Biochemist: Which surface of ribonuclease PH from Desulforudis audaxviator is this minibinder to cover?

The target: MIRVDGRAPAQMRPVYITRHYNKYAEGSALIEVGDTRVICTASIDNRVPTFLKGAGKGWVTAEFGMLPRATGVRGIRESVKGHPGGRSLEIQRLIGRSLRAVVDLPALGERTVILDCDVIQADGGTRTAAITGGFVALVDAMQTLVTEGVTPRLPVLDYVAATSVGLFEGEAVLDLCFAEDSAAEVDFNVVMTGTGRFVEVQGTGEGTTFERADVDRLLDLAVVGIRSLVEQQRAVLGSLAEEIGKRRGNQNGAAGTGDQK

The starting binder: MRKITRKKTTEFDVYSEEELSEEILKEMLRNLYKDQLKKVGYTAEVKPTLLKKEKKDGIWIYTFRITLTKEKEVPD

This is the structural model for those sequences.
């Protein structure tokens, strides 16, 4: 079928990632996925949460926000920083978990990387774009630790990216825009590493149920999208792309992804 | 030709520094979803239901449930 914006079922919206978009943060990236635009910054704090003090490892946390005019209706936003127990808190936890999954926390040491992801323009896939762009920001922030001699290597084990898949009029489609998400019977958010491992799979049928075969079709489609996103991340990171998953003696171990894997 | 009718329910919070009327918020939500569903060929009845209204740290928070009843004519 041909989708409302002319895409094939297995086609991502156009993706652009602009590094170093904010001059103050140790890492920053603007990600655009179609009309969805999210600015991601990564800041390094030399402290860890109380529960990790003395544990010899770091942390990654995230904040998620949305500009007042990020949607078609000014004044109506899905999230505001500091709202306890709301939808924003769930999204922040997802972003944090997803990025933390590919960080070598012991190698990071007792430091916290703080991701601030702010939606400039929302058209579906804001949380998945935040993960994908946030990863690039995180890598750039981690590289400052290497450049300053704080860590001997980049403490990033693998790539991580996220996309949506859903059943739209009975067909599995990749990377739903807001209009499609509004009409989909089943939608999944999928977070995967560059080596093909799952970090998170969130799937919901609203007013309907779905079969295992639907899950398999949707996950196969998500792999296509994740591969494309990881290729985009690799491309914009340039020479840093080669440093992801590197460790001393890594030919002997199962480390994260790199160009060779 | 036949009509496909689908229902979808979603919930979310709306945040505002100003207190907004429930009816204005409902109308804005109806228009937003109707416009989005029209893009994919659906005519829609949009029923926003306010579940909770609270004020916390100077911010108004409105929790809505949105029920979408959508119809589209499709070939057999």
């Amino acid at each position: 079928m041909i989708r409302v914006d002319g895409r094939a079922p297995a086609q991502m919206r156009p993706v652009y990632i602009t590094r170093h978009y904010n001059k103050y943060a140790e890492g920053s990236a603007l990600i655009e996925v179609g009309d969805t635009r999210v600015i991601c910054t990564a800041s390094i704090d030399n402290r860890v949460p109380t529960f990790l003090k003395g544990a010899g490892k770091g942390w990654v946390t995230a904040e998620f926000g949305m500009l007042p005019r990020a949607t078609g209706v000014r004044g109506i936003r899905e999230s505001v920083k500091g709202h306890p127990g709301g939808r924003s808190l769930e999204i922040q936890r997802l972003i944090g978990r997803s990025l933390r999954a590919v960080v070598d926390l012991p190698a990071l040491g007792e430091r916290t990387v703080i991701l601030d992801c702010d939606v400039i323009q929302a058209d579906g896939g804001t949380r998945t774009a935040a993960i994908t762009g946030g990863f690039v920001a995180l890598v750039d922030a981690m590289q400052t630790l290497v450049t300053e001699g704080v860590t001997p290597r980049l403490p990033v084990l693998d790539y991580v990216a996220a996309t949506s898949v859903g059943l739209f009029e009975g067909e599995a489609v990749l990377d739903l825009c807001f209009a499609e998400d509004s009409a989909a019977e089943v939608d999944f958010n999928v977070v995967m590493t560059g080596t093909g491992r799952f970090v998170e799979v969130q799937g919901t049928g609203e007013g309907t149920t779905f079969e295992r075969a639907d899950v398999d079709r949707l996950l196969d489609l998500a792999v296509v999208g994740i591969r494309s996103l990881v290729e985009q991340q690799r491309a914009v990171l340039g020479s840093l792309a080669e440093e992801i998953g590197k460790r001393r003696g890594n030919q002997n171990g199962a480390a994260g992804t790199g160009d060779q894997k | 030709m036949r009509k496909i009718t689908r229902k979808k329910t979603t919930e979310f919070d709306v945040y505002s520094e100003e207190e907004l009327s429930e009816e204005i918020l409902k109308e804005m939500l109806r228009n937003l979803y109707k416009d989005q569903l029209k893009k994919v060929g659906y005519t829609a009845e949009v029923k926003p239901t306010l579940l909770k209204k609270e004020k916390k740290d100077g911010i108004w928070i409105y929790t809505f449930r949105i029920t979408l009843t959508k119809e589209k004519e499709v070939p057999d």

Structural biologist: A patch combining a glycine-rich, basic stretch with an acidic region around a short helix. All structures and effects on binding here are computed estimates, untested by experiment.

Biochemist: The starting design has no reliable pose to read contacts from. Do V14L, L68E and K70G, all in strands, weaken binding?

Structural biologist: Yes, they are predicted to. This candidate has no dependable pose either, so contacts cannot say why. The start remains the running best.

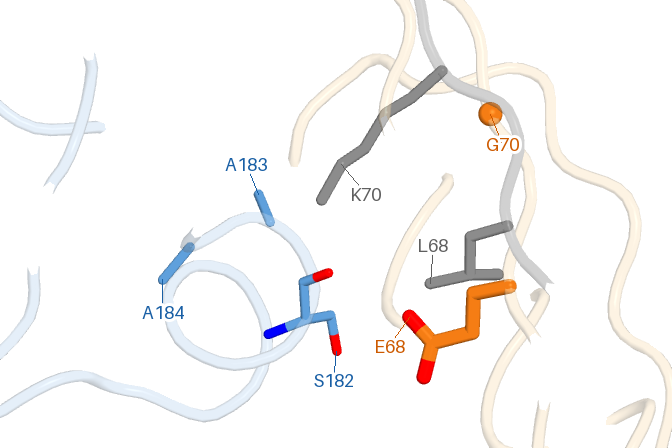
K70G and L68E near target S182, A183 and A184, with old side chains gray, new ones orange and target residues blue. The close-ups each come from a single predicted structure, whose polar contacts are dashed; the description keeps to bonds found in a majority of the models.

Biochemist: Might S16T in the first strand, M28V in the helix and I66V in the third strand make a weaker binder?

Structural biologist: Not weaker; stronger, in fact, by prediction, and this becomes the running best. A pose emerges with binder V28 against target V73 and I76. Binder T16 grazes target G75 and I76, while binder V66 makes no lasting contact. Valine may suit that hydrophobic spot, but no mutation can be credited alone.

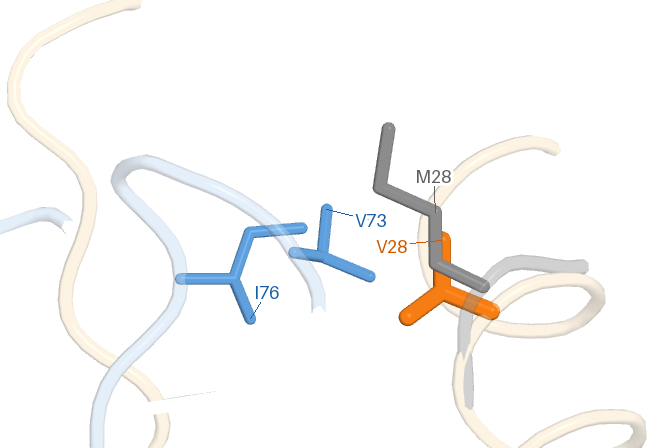
M28V with target V73 and I76.

Biochemist: How does T67E look for binding? That third-strand threonine has no regular target partner.

Structural biologist: Poor; modelled binding deteriorates, so it is dropped. Glutamate finds no partner either, yet the pose shifts, costing binder E11 and Y15 their backbone hydrogen bonds to target R87 and R77. The effect seems indirect.

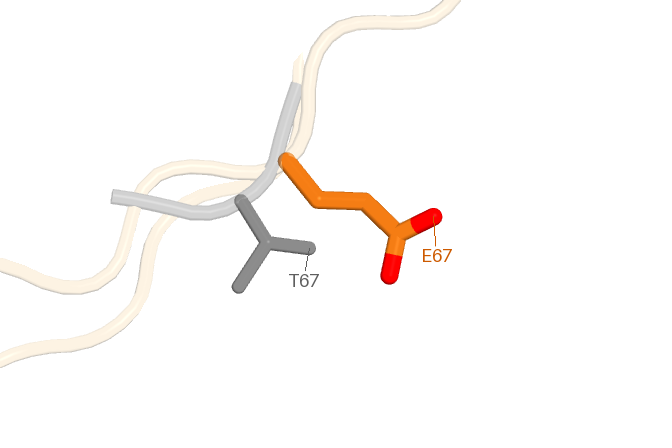
T67E, with no target residue close enough to draw.

Biochemist: In the binder's first strand, R6 forms a salt bridge with target E185, F12 rests on target R87, and V14 brushes target I76 and R77. Should I expect R6V, F12I and V14R to boost binding?

Structural biologist: No, expect a steep decline, with no credible pose. Losing the charge pair and aromatic ring may contribute, as may adding arginine near target R77. None is kept.

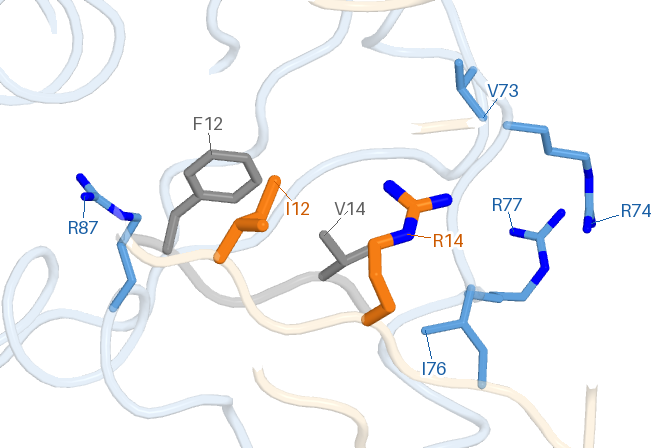
V14R and F12I with target I76, R77 and R87.

Biochemist: The binder's helical L32 lies against target F178. Does L32F weaken binding?

Structural biologist: Yes, in the prediction it does, so leucine stays. The ring touches target F178 and V73, but contacts disappear elsewhere, including binder E17's salt bridge with target R77. The extra bulk may disturb the surrounding fit.

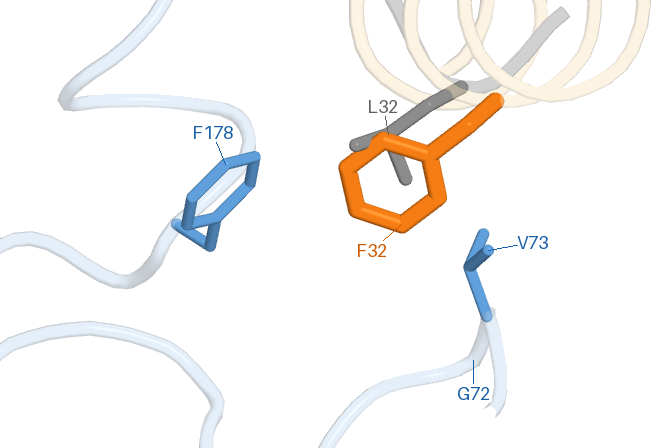
L32F with target G72, V73 and F178.

Biochemist: Binder L25, in the helix, skims target I76, while binder K70 leans on target A183 and hydrogen-bonds to its backbone. I wonder whether L25V and K70M make a weaker binder.

Structural biologist: A stronger one is predicted, giving a new running best. Binder V25 loses contact, while M70 still meets target A183. The pose shifts: binder R6 bonds to the backbone of target A183 and A184, and binder E11 pairs backbones with target G85. Uncharged methionine may suit the alanine, though the mutations' effects cannot be separated.

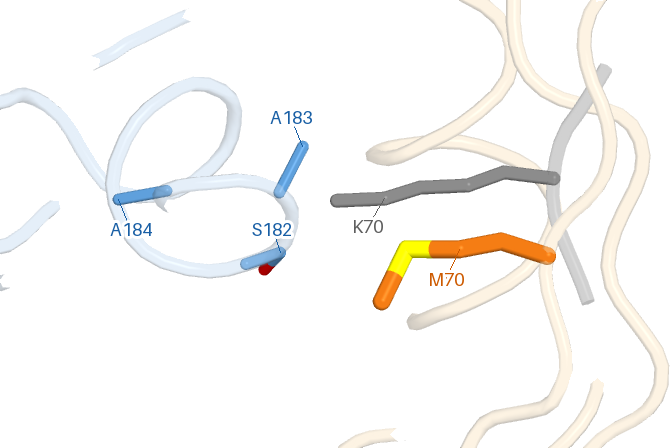
K70M with target S182, A183 and A184.

Biochemist: Binder K8, in the first strand, hydrogen-bonds to the backbone of target D181 and A184 and touches E206. The binder's helical I24 grazes target I76. How do K8Q and I24E look?

Structural biologist: Very poor; predicted binding deteriorates sharply, and both are discarded. Binder Q8 keeps only target E206, binder E24 has no partner, and the pose moves. This acidic pocket probably prefers lysine's positive charge.

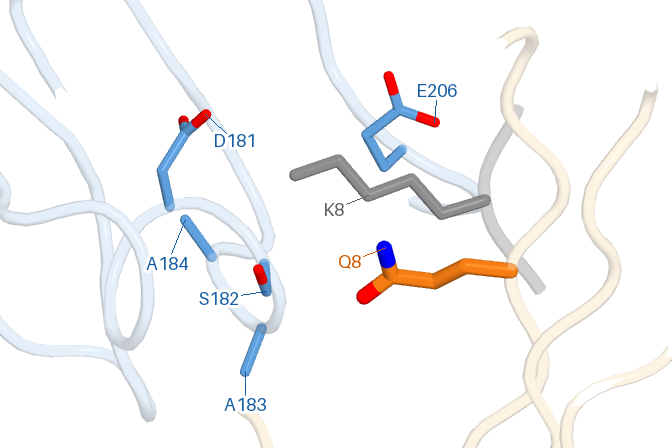
K8Q with target D181, A184 and E206.

Biochemist: Should I expect a boost from D76N, at the binder's tail, which has no stable target contact?

Structural biologist: No, expect essentially no change. Asparagine also stays unengaged, which likely explains it. The running best stands.

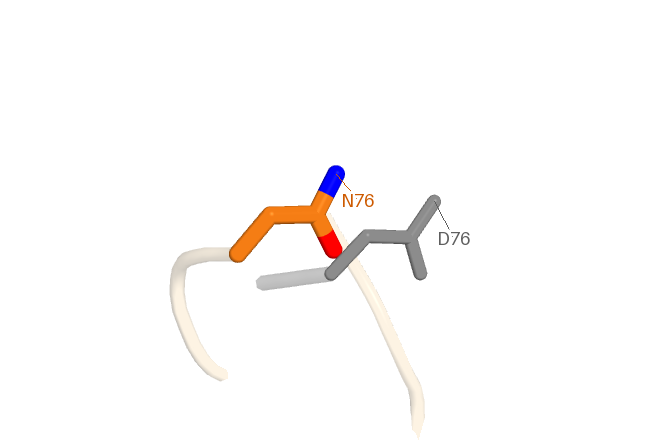
D76N, with no target residue near enough to show.

Biochemist: Binder F12 now nestles against target G82, H83, P84 and F178, and the binder's helical K39 against target A179. Do F12S and K39Y weaken binding?

Structural biologist: Yes, computed binding falls, and neither is kept. Binder Y39 reaches target V4, but serine loses the ring's contacts, and binder D13 and Y15 lose backbone pairing with target H83 and K81. The ring may hold that strand in place.

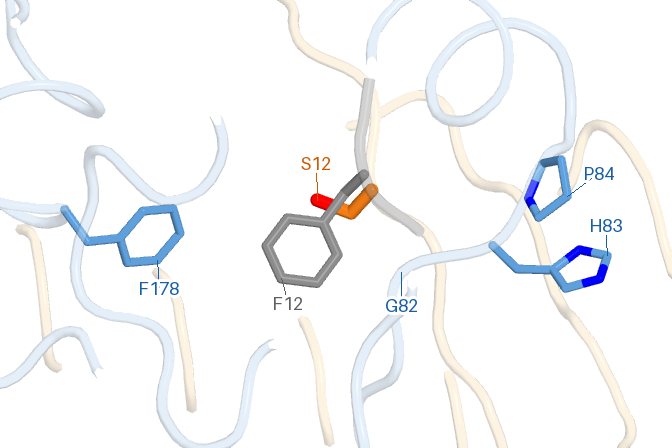
F12S with target G82, H83, P84 and F178.

Biochemist: The binder's loop residue L20 brushes target I76 and V80, and its helical Y33 sits on target F178 and S182. Could you tell me whether L20V and Y33R make a weaker binder?

Structural biologist: Yes, a weaker one in the model, so both are dropped. Binder V20 loses touch, while R33 retains target F178 and forms a salt bridge with target E78. The pose shifts, breaking binder E11's bond to target G85; such losses may outweigh the new bridge.

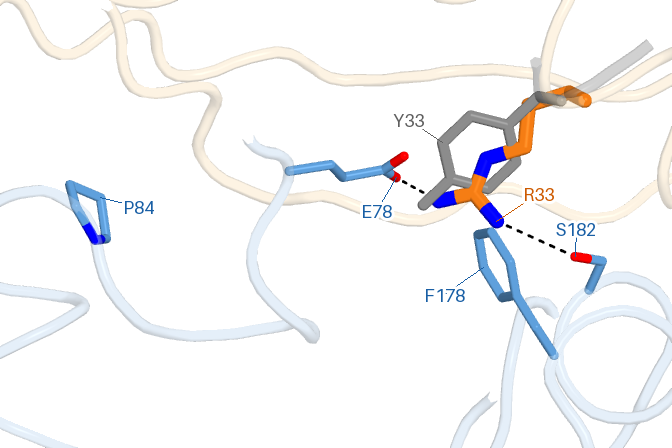
Y33R with target E78, P84, F178 and S182.

Biochemist: How do R6W, K8Y and F12T look? They replace the binder side chains bonding to the backbone around target A184, and the ring against target P84.

Structural biologist: Very poor; predicted binding drops steeply, leaving no trustworthy pose. Bulky aromatics probably cannot replace those charged donors, nor threonine the ring. The running best is unchanged.

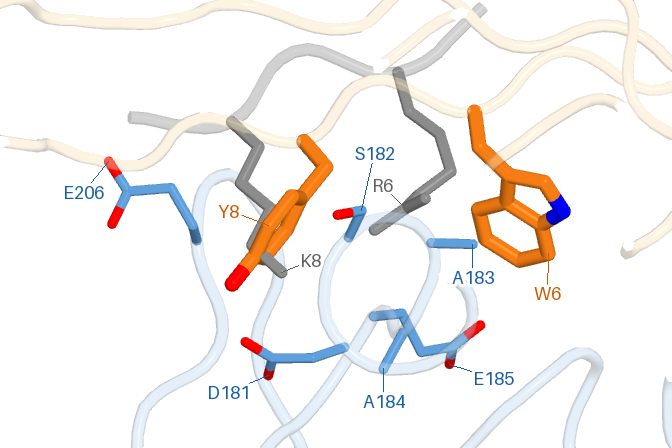
K8Y and R6W with target D181, A183, A184, E185 and E206.

Biochemist: Binder K8 occupies its acidic pocket, T16 touches target V80, and the binder's second-strand L51 has no partner. Should I expect K8R, T16S and L51E to boost binding?

Structural biologist: No, expect a decline; none carries forward. Arginine preserves lysine's bonds and adds salt bridges to target D187 and E206, while binder S16 and E51 make no lasting contact. Lost packing or a less stable strand might outweigh those bridges; arginine's own effect is unresolved.

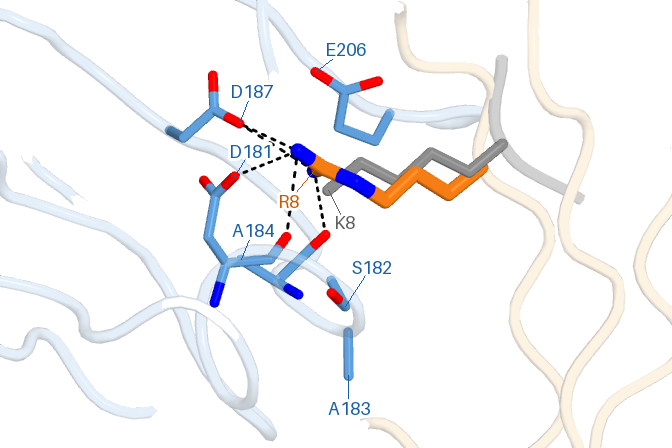
K8R with target D181, A184, D187 and E206.

Biochemist: On the binder's strands, K7 grazes target E206 and G207, K56 forms a salt bridge with target E63, and L68 skims target S182. Do K7Q, K56R and L68F weaken binding?

Structural biologist: No, predicted binding looks about the same, and the running best stays. Binder Q7 still grazes target E206, R56 trades its bridge for a light touch on target S88, and F68 settles against target S182. Gain and loss may cancel.

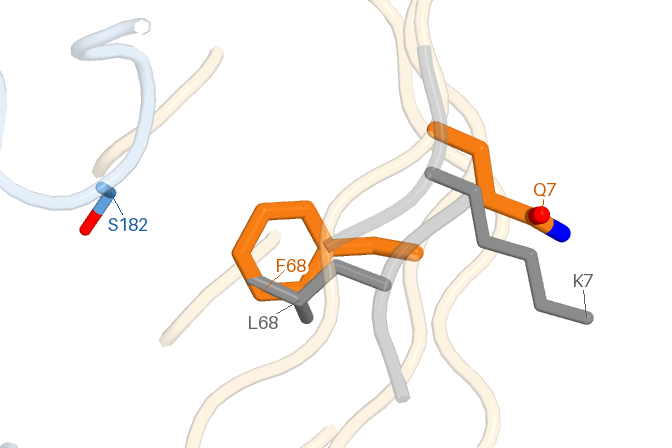
K7Q and L68F with target S182.

Biochemist: Binder K52, in the second strand, has no consistent target contact. Might K52E make a weaker binder?

Structural biologist: Not weaker; it is predicted to be stronger, and becomes the running best. Glutamate forms a salt bridge with target R87, so the charge reversal plausibly turns repulsion into attraction. Binder D13 also gains a hydrogen bond to target S88, and binder Y15 meets target G65.

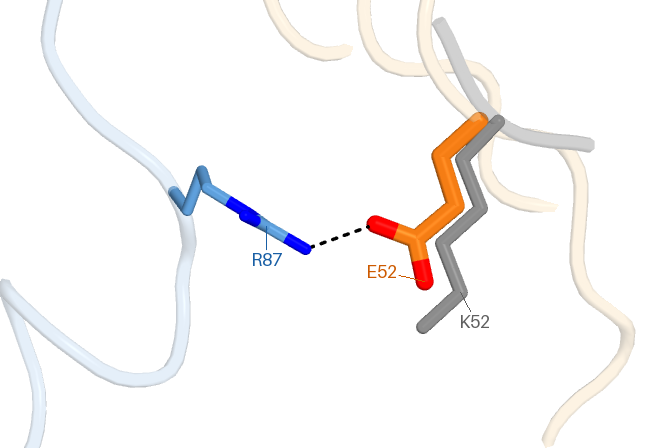
K52E with target R87.

Biochemist: How do K8A and K39G look? These binder lysines contact target D181, A184 and E206, and target A179, respectively.

Structural biologist: Very poor; modelled binding deteriorates greatly, no reliable pose remains, and the candidate is discarded. Alanine cannot supply lysine's hydrogen bonds, and glycine may loosen the helix.

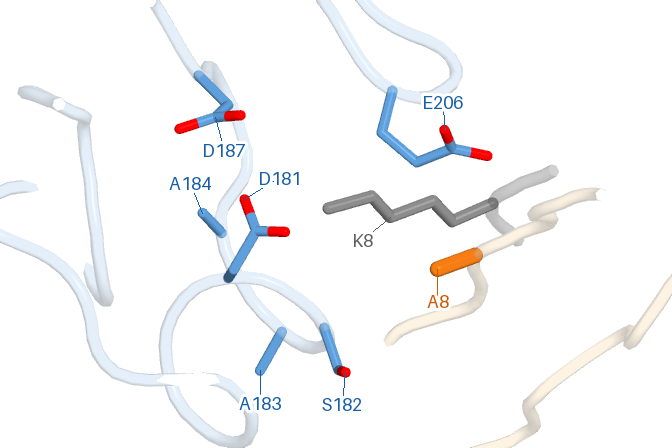
K8A with target D181, A184, D187 and E206.

Biochemist: Binder F12 still sits against target G82, H83, P84 and F178, and binder V28 now against target V80. Should I expect F12L and V28Q to boost binding?

Structural biologist: No, expect a large decline; neither is kept. Binder L12 only brushes target R87, and binder Q28 meets target V73. The shifted pose loses backbone pairing with target G85 and H83. Hydrophobicity alone may not replace the ring, though the polar glutamine could also be responsible.

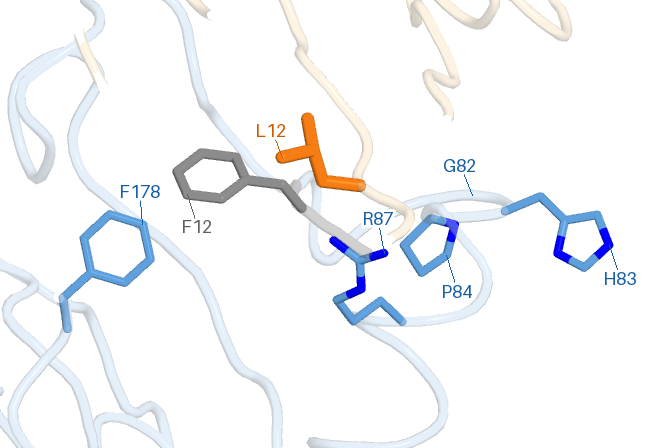
F12L with target G82, H83, P84, R87 and F178.

Biochemist: Which design is best overall?

Structural biologist: The one carrying S16T, L25V, M28V, K52E, I66V and K70M, with a confidently modelled interface and far better predicted binding than the start.

Its sequence: MRKITRKKTTEFDVYTEEELSEEIVKEVLRNLYKDQLKKVGYTAEVKPTLLEKEKKDGIWIYTFRVTLTMEKEVPD

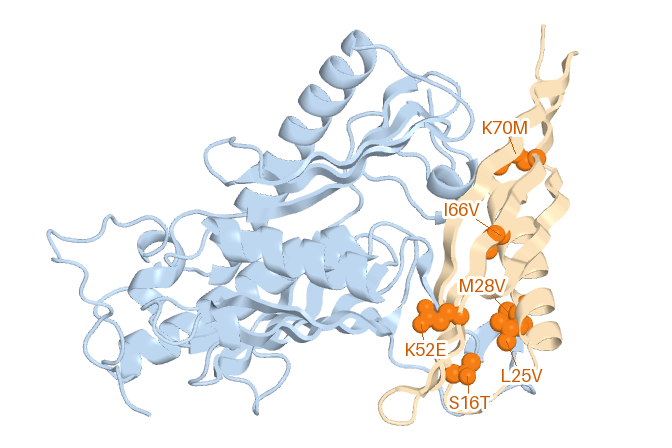
The final complex, with the target pale blue, the binder pale orange and side chains that differ from the start as orange spheres.

Biochemist: What does this target want from a binder?

Structural biologist: The predictions favor a strand pairing the backbones of binder E11, D13 and Y15 with target G85, H83 and K81. They favor phenylalanine at binder position 12, against target P84 and F178, and positive hydrogen-bond donors at binder positions 6 and 8, facing the acidic region. Every candidate altering 6, 8 or 12 fares worse, though always alongside other mutations.

The modelled binder helix covers target F178 and A179 with L32, Y33, Q36, K39 and V40. Nonpolar side chains appear suitable at binder positions 28 and 70, facing target V80 and A183. Glutamate at binder position 52, opposite target R87, is the only gain isolated to one mutation.

The predictions disfavor phenylalanine at binder position 32 and glutamate at 67, and caution against chasing new salt bridges at the expense of the strand's backbone pairing.